The target was an ATPase, possibly a single domain of it.

Target sequence: MSLKDELIRKAETQLEEWEKQADSLKAKAKAKEAEAENEKASADIQQSASDALRSVEEKISDGRKKLDELKESGEDNIDSLREKLSDLVGPGDKS

Starting nanobody, numbered sequentially along the chain: EVQLLESGGGEVQPGGSLRLSCAASGFTFRIWIMSWYRQAPGKQREWVSTIDFDGTTDYAESVKGRFTISRDNAKNTLYLQMSSLRAEDTAVYYCAKAQGFNPSEEEEDYDYWGQGTLVTVKP

Backbone model:
Amino acid sequence: MSLKDELIRKAETQLEEWEKQADSLKAKAKAKEAEAENEKASADIQQSASDALRSVEEKISDGRKKLDELKESGEDNIDSLREKLSDLVGPGDKS
Amino acid sequence: EVQLLESGGGEVQPGGSLRLSCAASGFTFRIWIMSWYRQAPGKQREWVSTIDFDGTTDYAESVKGRFTISRDNAKNTLYLQMSSLRAEDTAVYYCAKAQGFNPSEEEEDYDYWGQGTLVTVKP
């Protein structure tokens, strides 16, 4: 497995994890809204969930752009991209 | 890498106040349940307080009304405001990150822990 292929796999795994986190947060927010005592409490939960989801969804969106760039990069360019990819693939040591 | 770093511990007289901080990095802080735990000398670590992503809080009965947990998601920081401190509150206080979205009070539901900060309430 090439360095590029390994980084792609790590990036895809991290993206799947963030998507699962977003789905879990959505489910938890829905459950909390169903138990809310009034419309204001429900709205506050919705706002908090929206803010939290935006944070994760921005990571997902940014990560997909970086994954596309990685897939299109030549092997020469991989090391220079690695630092910018650290959130997605880790700090540079593949083992 | 997930890191949690507590600060703000120290010595205080009975009835005094302290504010603990926990700086978090390496994960999406705002989505996770965060908790404070404490361990008194010779005792097992015990749960103190929990805060969810929406600001909902819960407290151990022994600290309810005296301690306030809060979070600042913009600064990735968890806080514990302690008031009306008693000798029994003397302990090392730990910041902990839940590993799921519906943890119990059990330590195994928390996967990352800080190094702890010592709070000493003078006799």

All structures and binding outcomes described here were computed, and none was measured experimentally.

The first step combined I31Y in CDR1 with T56Y in CDR2, and predicted affinity was far lower than for the starting nanobody. Ile31 had rested against Gln21, Leu25, Ala52 and Val56 on the target's helices, while Thr56 only grazed target Lys32. The variant could not be placed reliably. Tyrosine may have been too bulky for the largely nonpolar patch under position 31, but the two mutations were not separated.

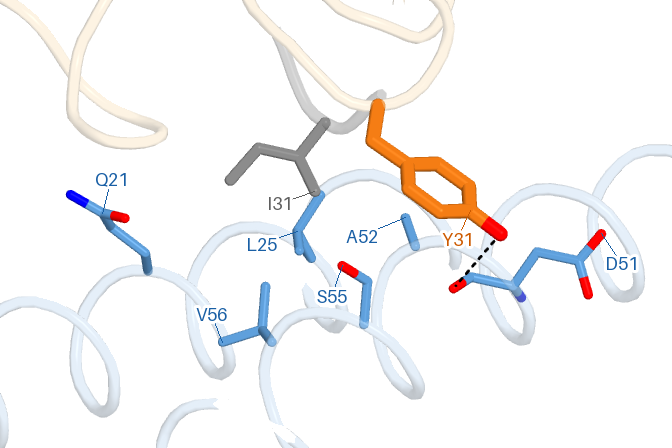
I31Y is shown near target Gln21, Leu25, Ala52 and Val56, with the old side chain gray, the new one orange and target residues blue. These views use one predicted model apiece and draw its polar contacts as dashes; the discussion ignores those that don't recur across predictions.

F53E, in CDR2, lowered predicted affinity. The phenylalanine ring had contacted target Leu25, Lys28, Ala29, Lys32, Ser48 and Ala49, and the glutamate variant had no dependable binding mode. Although an acid might seem suited to the two lysines, it probably could not replace a ring lying against leucine, alanines and the lysines' hydrocarbon stems.

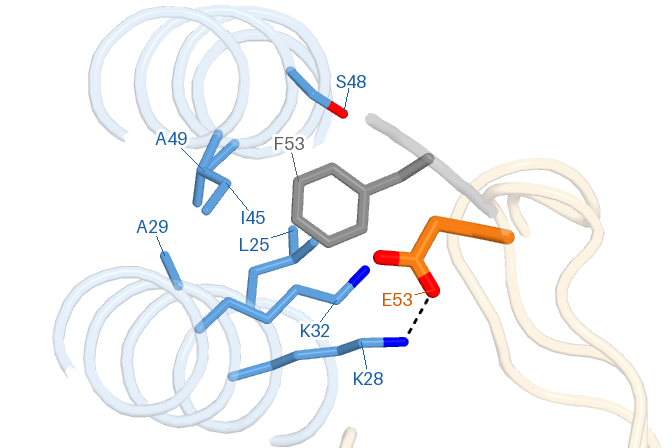
F53E is shown among target Leu25, Lys28, Ala29, Lys32, Ser48 and Ala49.

With D52N, also in CDR2, predicted affinity was lower than at the start. Asp52 had formed salt bridges with target Lys28 and Lys32, whereas the variant's position on the target was uncertain. Asparagine has nearly the shape of aspartate but no charge, which suggested that the negative charge mattered here.

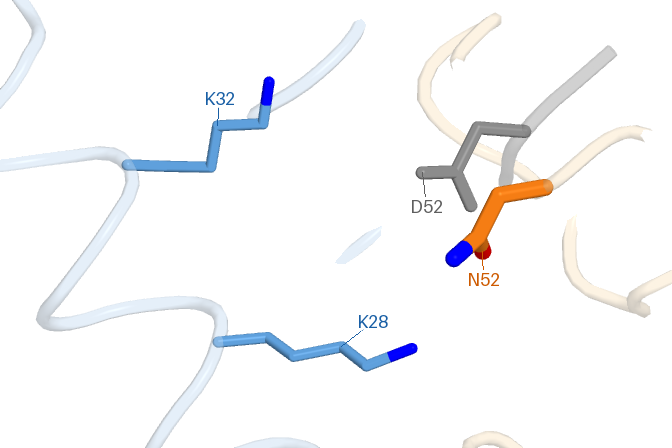
D52N is shown beside target Lys28 and Lys32.

The CDR1 mutation R30F gave lower predicted affinity. Arg30 had lain against target Asp51 and Ala52 and made a hydrogen bond to the Asp51 backbone. A phenylalanine side chain cannot make that bond, which may have contributed, although no reliable complex was available for comparison.

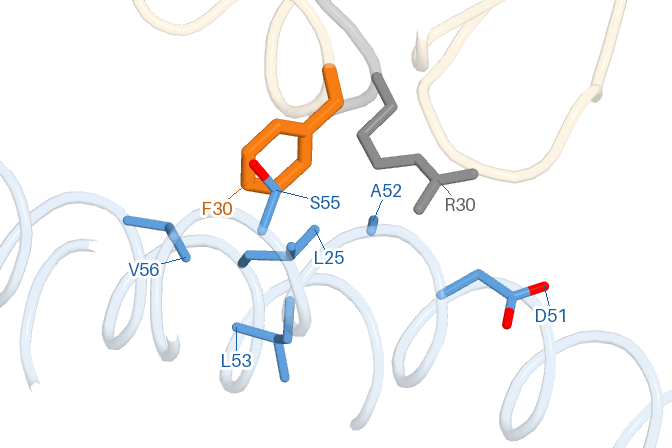
R30F is shown near target Asp51, Ala52, Ser55 and Val56.

W32L, in CDR1, raised predicted affinity, and the variant became the best design so far. Trp32 had leaned on target Gln21, while Leu32 made no lasting contact. Elsewhere, binder Thr28 gained a hydrogen bond to target Gln21, and binder Phe101 came against target Leu25. The smaller side chain may have helped indirectly, by letting the surrounding loops settle differently.

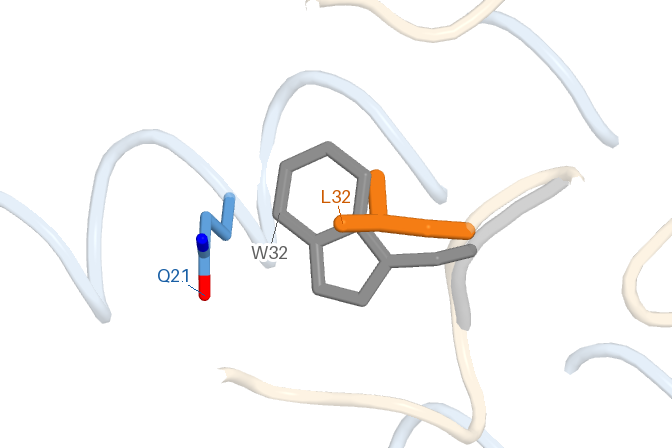
W32L is shown next to target Gln21.

Adding N102Q in CDR3 to the Leu32 design left predicted affinity about the same, and the mutation was not kept. Asn102 had only brushed target Lys28, and Gln102 had no persistent contact. Exchanging similar amides at the margin of the interface appeared to matter little.

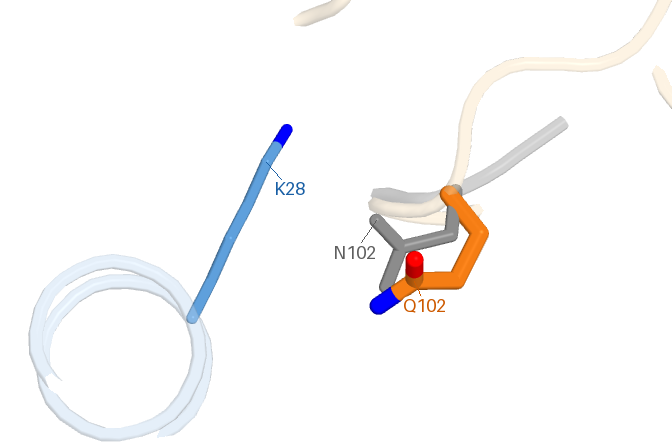
N102Q is shown near target Lys28.

The next step paired R30G with F101H in CDR3, and predicted affinity fell below that of the best design so far. Gly30 retained only a trace of the arginine's contact with target Ala52. His101 kept the phenylalanine's contacts with target Gln21, Ser24, Leu25 and Lys28, along with the hydrogen bond from its backbone to Lys28, and added a hydrogen bond to Ser24. The nanobody also shifted, bringing its Thr28 against target Val56 and its Phe53 against target Ala29. These new contacts apparently did not offset the loss of the arginine, the more polar ring, or both.

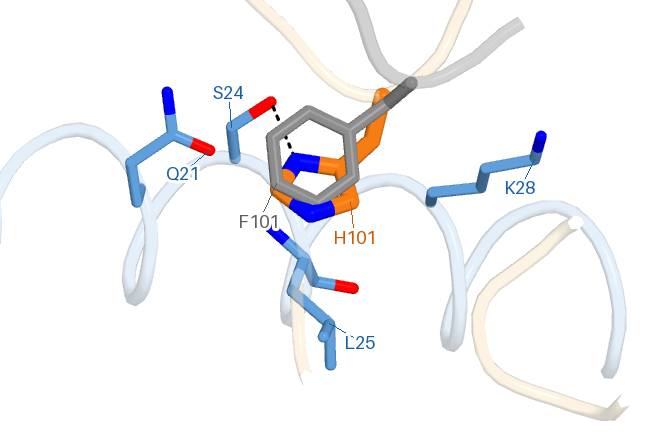
F101H is shown with target Gln21, Ser24, Leu25 and Lys28.

Predicted affinity was far lower with F53T. In the Leu32 design, Phe53 had spanned target Leu25, Lys28, Lys32, Ser48 and Ala49, and no trustworthy complex emerged without it. The short, partly polar threonine probably covered too little of this surface. Like the glutamate result, this pointed to a need for a broad nonpolar side chain.

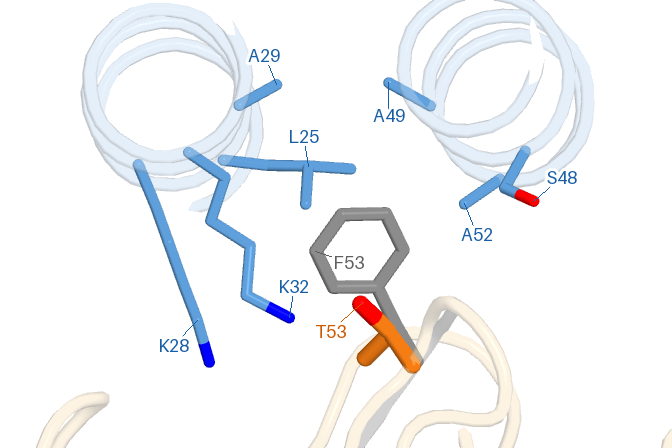
F53T is overlaid on the earlier design's pose, near target Leu25, Lys28, Lys32, Ser48 and Ala49.

Together, I31F and N102S sharply lowered predicted affinity. Ile31 had fitted against target Gln21, Leu25 and Val56, Asn102 had skimmed target Lys28, and the variant's binding mode was unresolved. Because position 102 had tolerated glutamine and both variants with a ring at position 31 fared badly, crowding at 31 was the likelier cause, though it was not isolated.

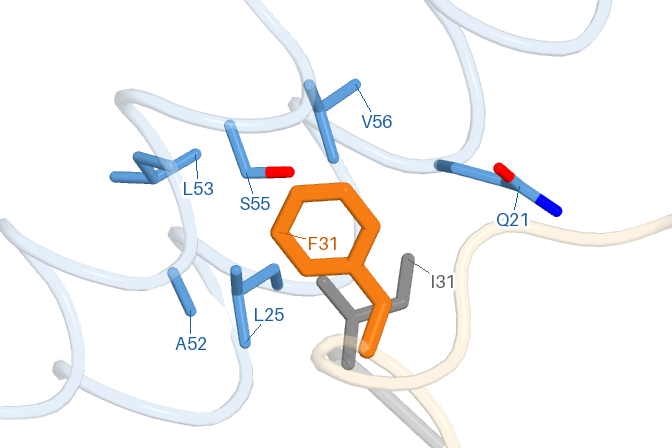
I31F is superimposed on the earlier design's pose, beside target Gln21, Leu25, Ala52 and Val56.

T56S with N102G gave higher predicted affinity, and both joined Leu32 in the best design so far. Ser56 formed a hydrogen bond to target Lys32, which threonine had scarcely reached. Gly102 gave up the faint contact with target Lys28, and the backbone of binder Phe101 lost its hydrogen bond to that lysine. Serine may have oriented its hydroxyl more freely, or glycine may have relaxed CDR3, but neither could be credited alone.

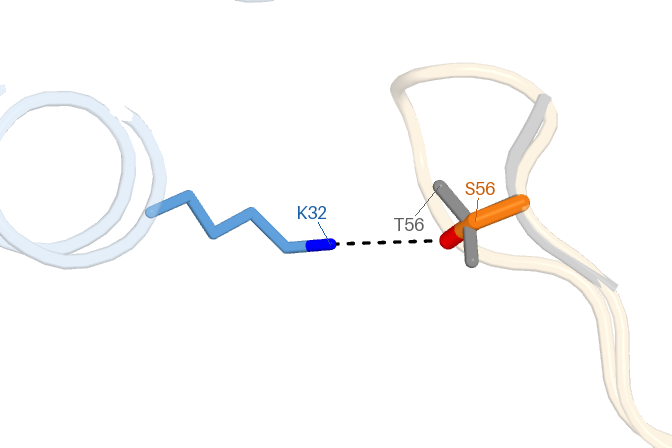
T56S is shown beside target Lys32.

For the combination of T28E, F53V and F101I, predicted affinity was much lower. Thr28 had been hydrogen-bonded to target Gln21, Phe53 had covered the patch around target Leu25, Ala29 and Ala49, and Phe101 had lain along target Gln21, Ser24, Leu25 and Lys28. The variant could not be positioned with confidence. Replacing both rings with smaller branched side chains plausibly removed much of the packing, and the threonine's bond may also have been lost.

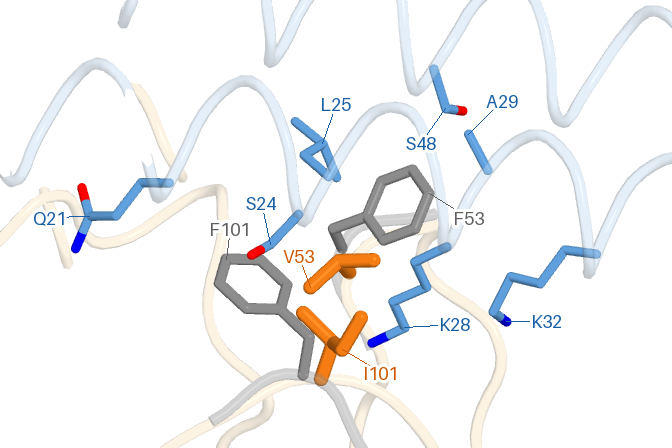
F53V and F101I are overlaid on the earlier design's pose, with target Gln21, Ser24, Leu25, Lys28, Ala29 and Lys32.

The reversion L32W, made in the design carrying Ser56 and Gly102, left predicted affinity far lower. Leu32 had no stable target contact to lose, yet restoring tryptophan made the whole placement uncertain. The direction agreed with the earlier W32L step, but the contacts did not explain the size of the drop.

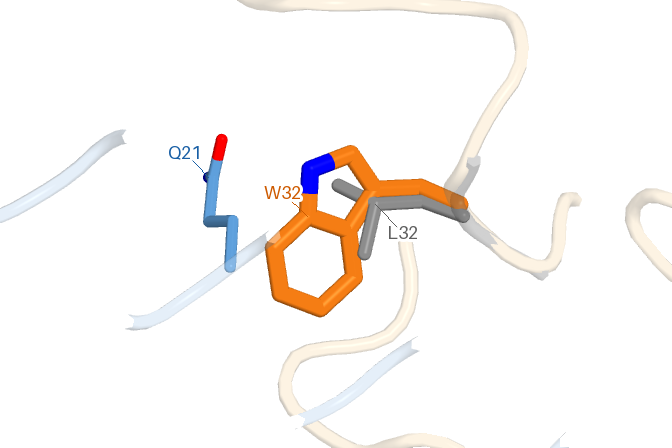
L32W is laid onto the earlier design's pose, near target Gln21.

When L32W was combined with I33E in CDR1 and D58N in CDR2, predicted affinity was far higher, and this variant became the best design so far. Trp32 again rested against target Gln21, while binder Thr28 lost its hydrogen bond to that residue. Glu33, like isoleucine before it, only grazed target Lys28, and neither aspartate nor asparagine at position 58 held a target contact.

Since L32W alone had fared badly in the same background, the difference lay with I33E, D58N or both. Placing a negative charge near target Lys28 may have improved the electrostatic match, but the direct contacts did not account for so large a gain.

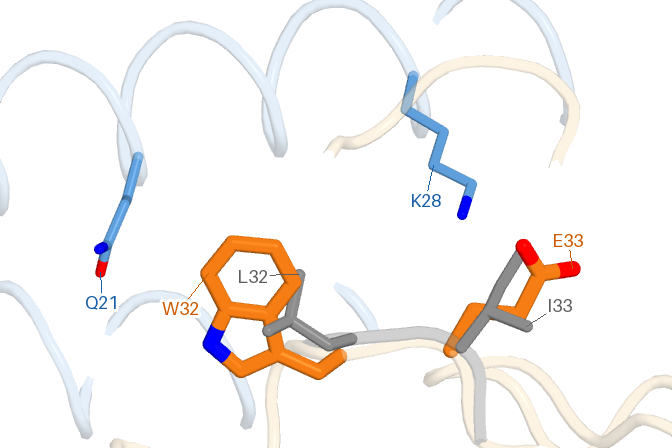
L32W and I33E are shown with target Gln21 and Lys28.

In this new background, W32S greatly lowered predicted affinity. Ser32 did not maintain the tryptophan's contact with target Gln21, and binder Phe101 came away from target Leu25. Binder Glu33 gained a salt bridge with target Lys28, which was evidently insufficient compensation. Bulk at position 32 may have supported the neighboring packing, although the earlier steps showed that the value of tryptophan depended on the surrounding sequence.

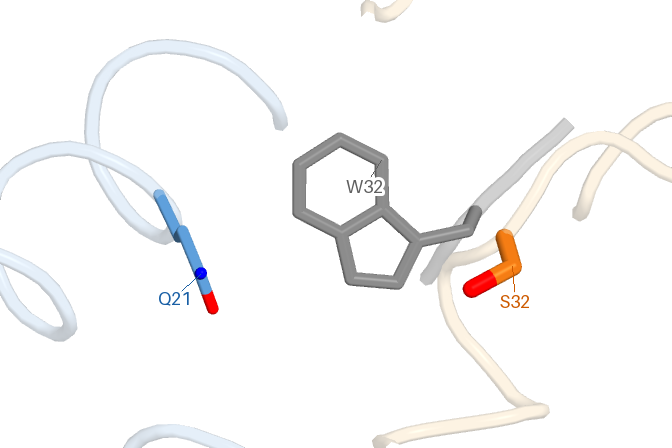
W32S is shown next to target Gln21.

A step introducing D52W, F53Y and F101T produced far lower predicted affinity. It removed the charge with which Asp52 had paired with target Lys28 and Lys32, added a hydroxyl to the ring at position 53, and shortened the side chain that had covered target Gln21, Ser24, Leu25 and Lys28. No reliable arrangement was found, and any of these changes could have been responsible.

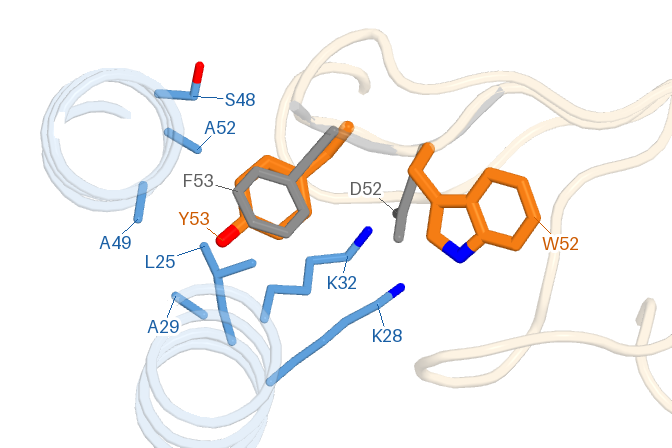
F53Y and D52W are superimposed on the earlier design's pose, among target Leu25, Lys28, Ala29, Lys32 and Ala49.

Predicted affinity was also much lower for F53W with D54I. Asp54 had lain against target Lys32 and formed a salt bridge with it, beside the patch occupied by binder Phe53. Isoleucine cannot pair with a charge, and tryptophan may have been too large for that patch. The variant's contacts were too uncertain to distinguish these explanations.

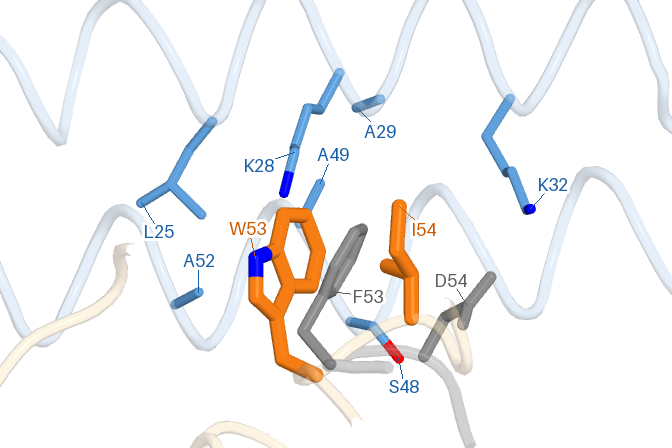
F53W and D54I are shown near target Leu25, Lys28, Ala29, Lys32, Ser48 and Ala49.

R30Y, F53M and S56T together took predicted affinity far below that of the best design so far. In that design, Arg30 made a hydrogen bond to the backbone of target Ser48 and contacted target Ala52 and Ser55, while Ser56 bonded to target Lys32. The mutations put both bonds at risk and exchanged the flat Phe53 ring for a flexible chain. No dependable complex was obtained, and the individual effects remained unknown.

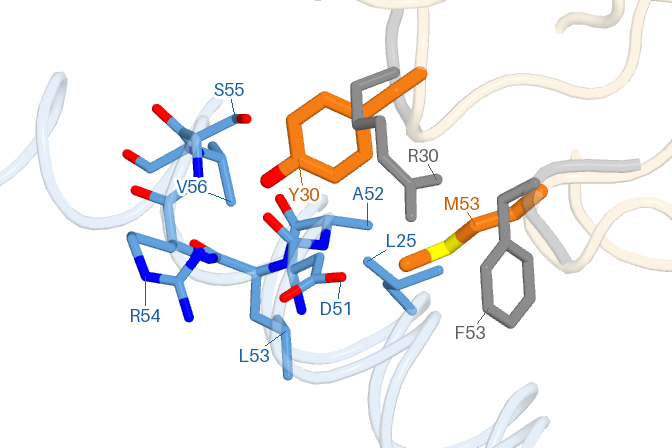
F53M and R30Y are overlaid on the earlier design's pose, with target Leu25, Asp51, Ala52, Ser55 and Val56.

Pairing F53D with D54Y resulted in far lower predicted affinity. The variant lacked both the ring that had covered the target's nonpolar patch and the Asp54 carboxylate that had paired with target Lys32, and its placement was unresolved. Moving the acid one position along the loop apparently did not make up for these losses.

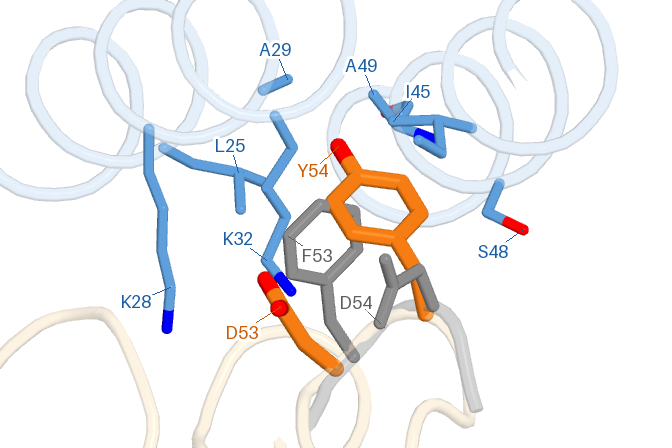
F53D and D54Y are shown among target Leu25, Lys28, Ala29, Lys32, Ser48 and Ala49.

The best design overall came from the step combining L32W, I33E and D58N. It differed from the start by I33E, T56S, D58N and N102G, position 32 having returned to tryptophan. Its interface was modelled with confidence, and its predicted affinity was far higher than that of the starting nanobody.

Final sequence: EVQLLESGGGEVQPGGSLRLSCAASGFTFRIWEMSWYRQAPGKQREWVSTIDFDGSTNYAESVKGRFTISRDNAKNTLYLQMSSLRAEDTAVYYCAKAQGFGPSEEEEDYDYWGQGTLVTVKP

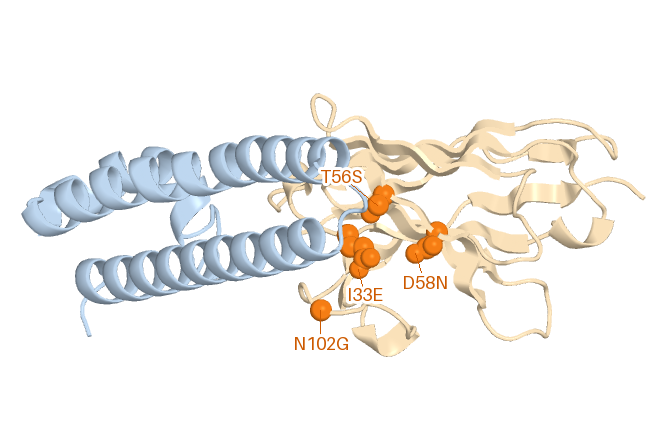
The final complex is shown with the target pale blue, the nanobody pale orange and the side chains that differ from the start as orange spheres.

Against this target, the predictions favored nonpolar packing around target Leu25, combined with acidic and hydrogen-bonding groups facing target Lys28 and Lys32. The packing came from binder Ile31, Phe53 and Phe101. Every variant that replaced Phe53 had lower predicted affinity, although only glutamate and threonine were tested alone. Binder Asp52 and Asp54 supplied the salt bridges, Ser56 offered a small hydroxyl side chain to target Lys32, and Arg30 provided a long hydrogen-bond donor that reached the target backbone. At binder position 32, leucine was preferred until Glu33 and Asn58 were introduced, and tryptophan did well in their company. Position 102 needed no side-chain contact.

The predictions argued against removing the charge at binder position 52, placing a small or charged residue at 53, or shrinking Trp32 to serine. Replacing Arg30 was also unfavorable each time. On the weaker evidence of combined mutations, they disfavored aromatic rings at position 31, loss of the acid at 54, and smaller or more polar substitutes for Phe101.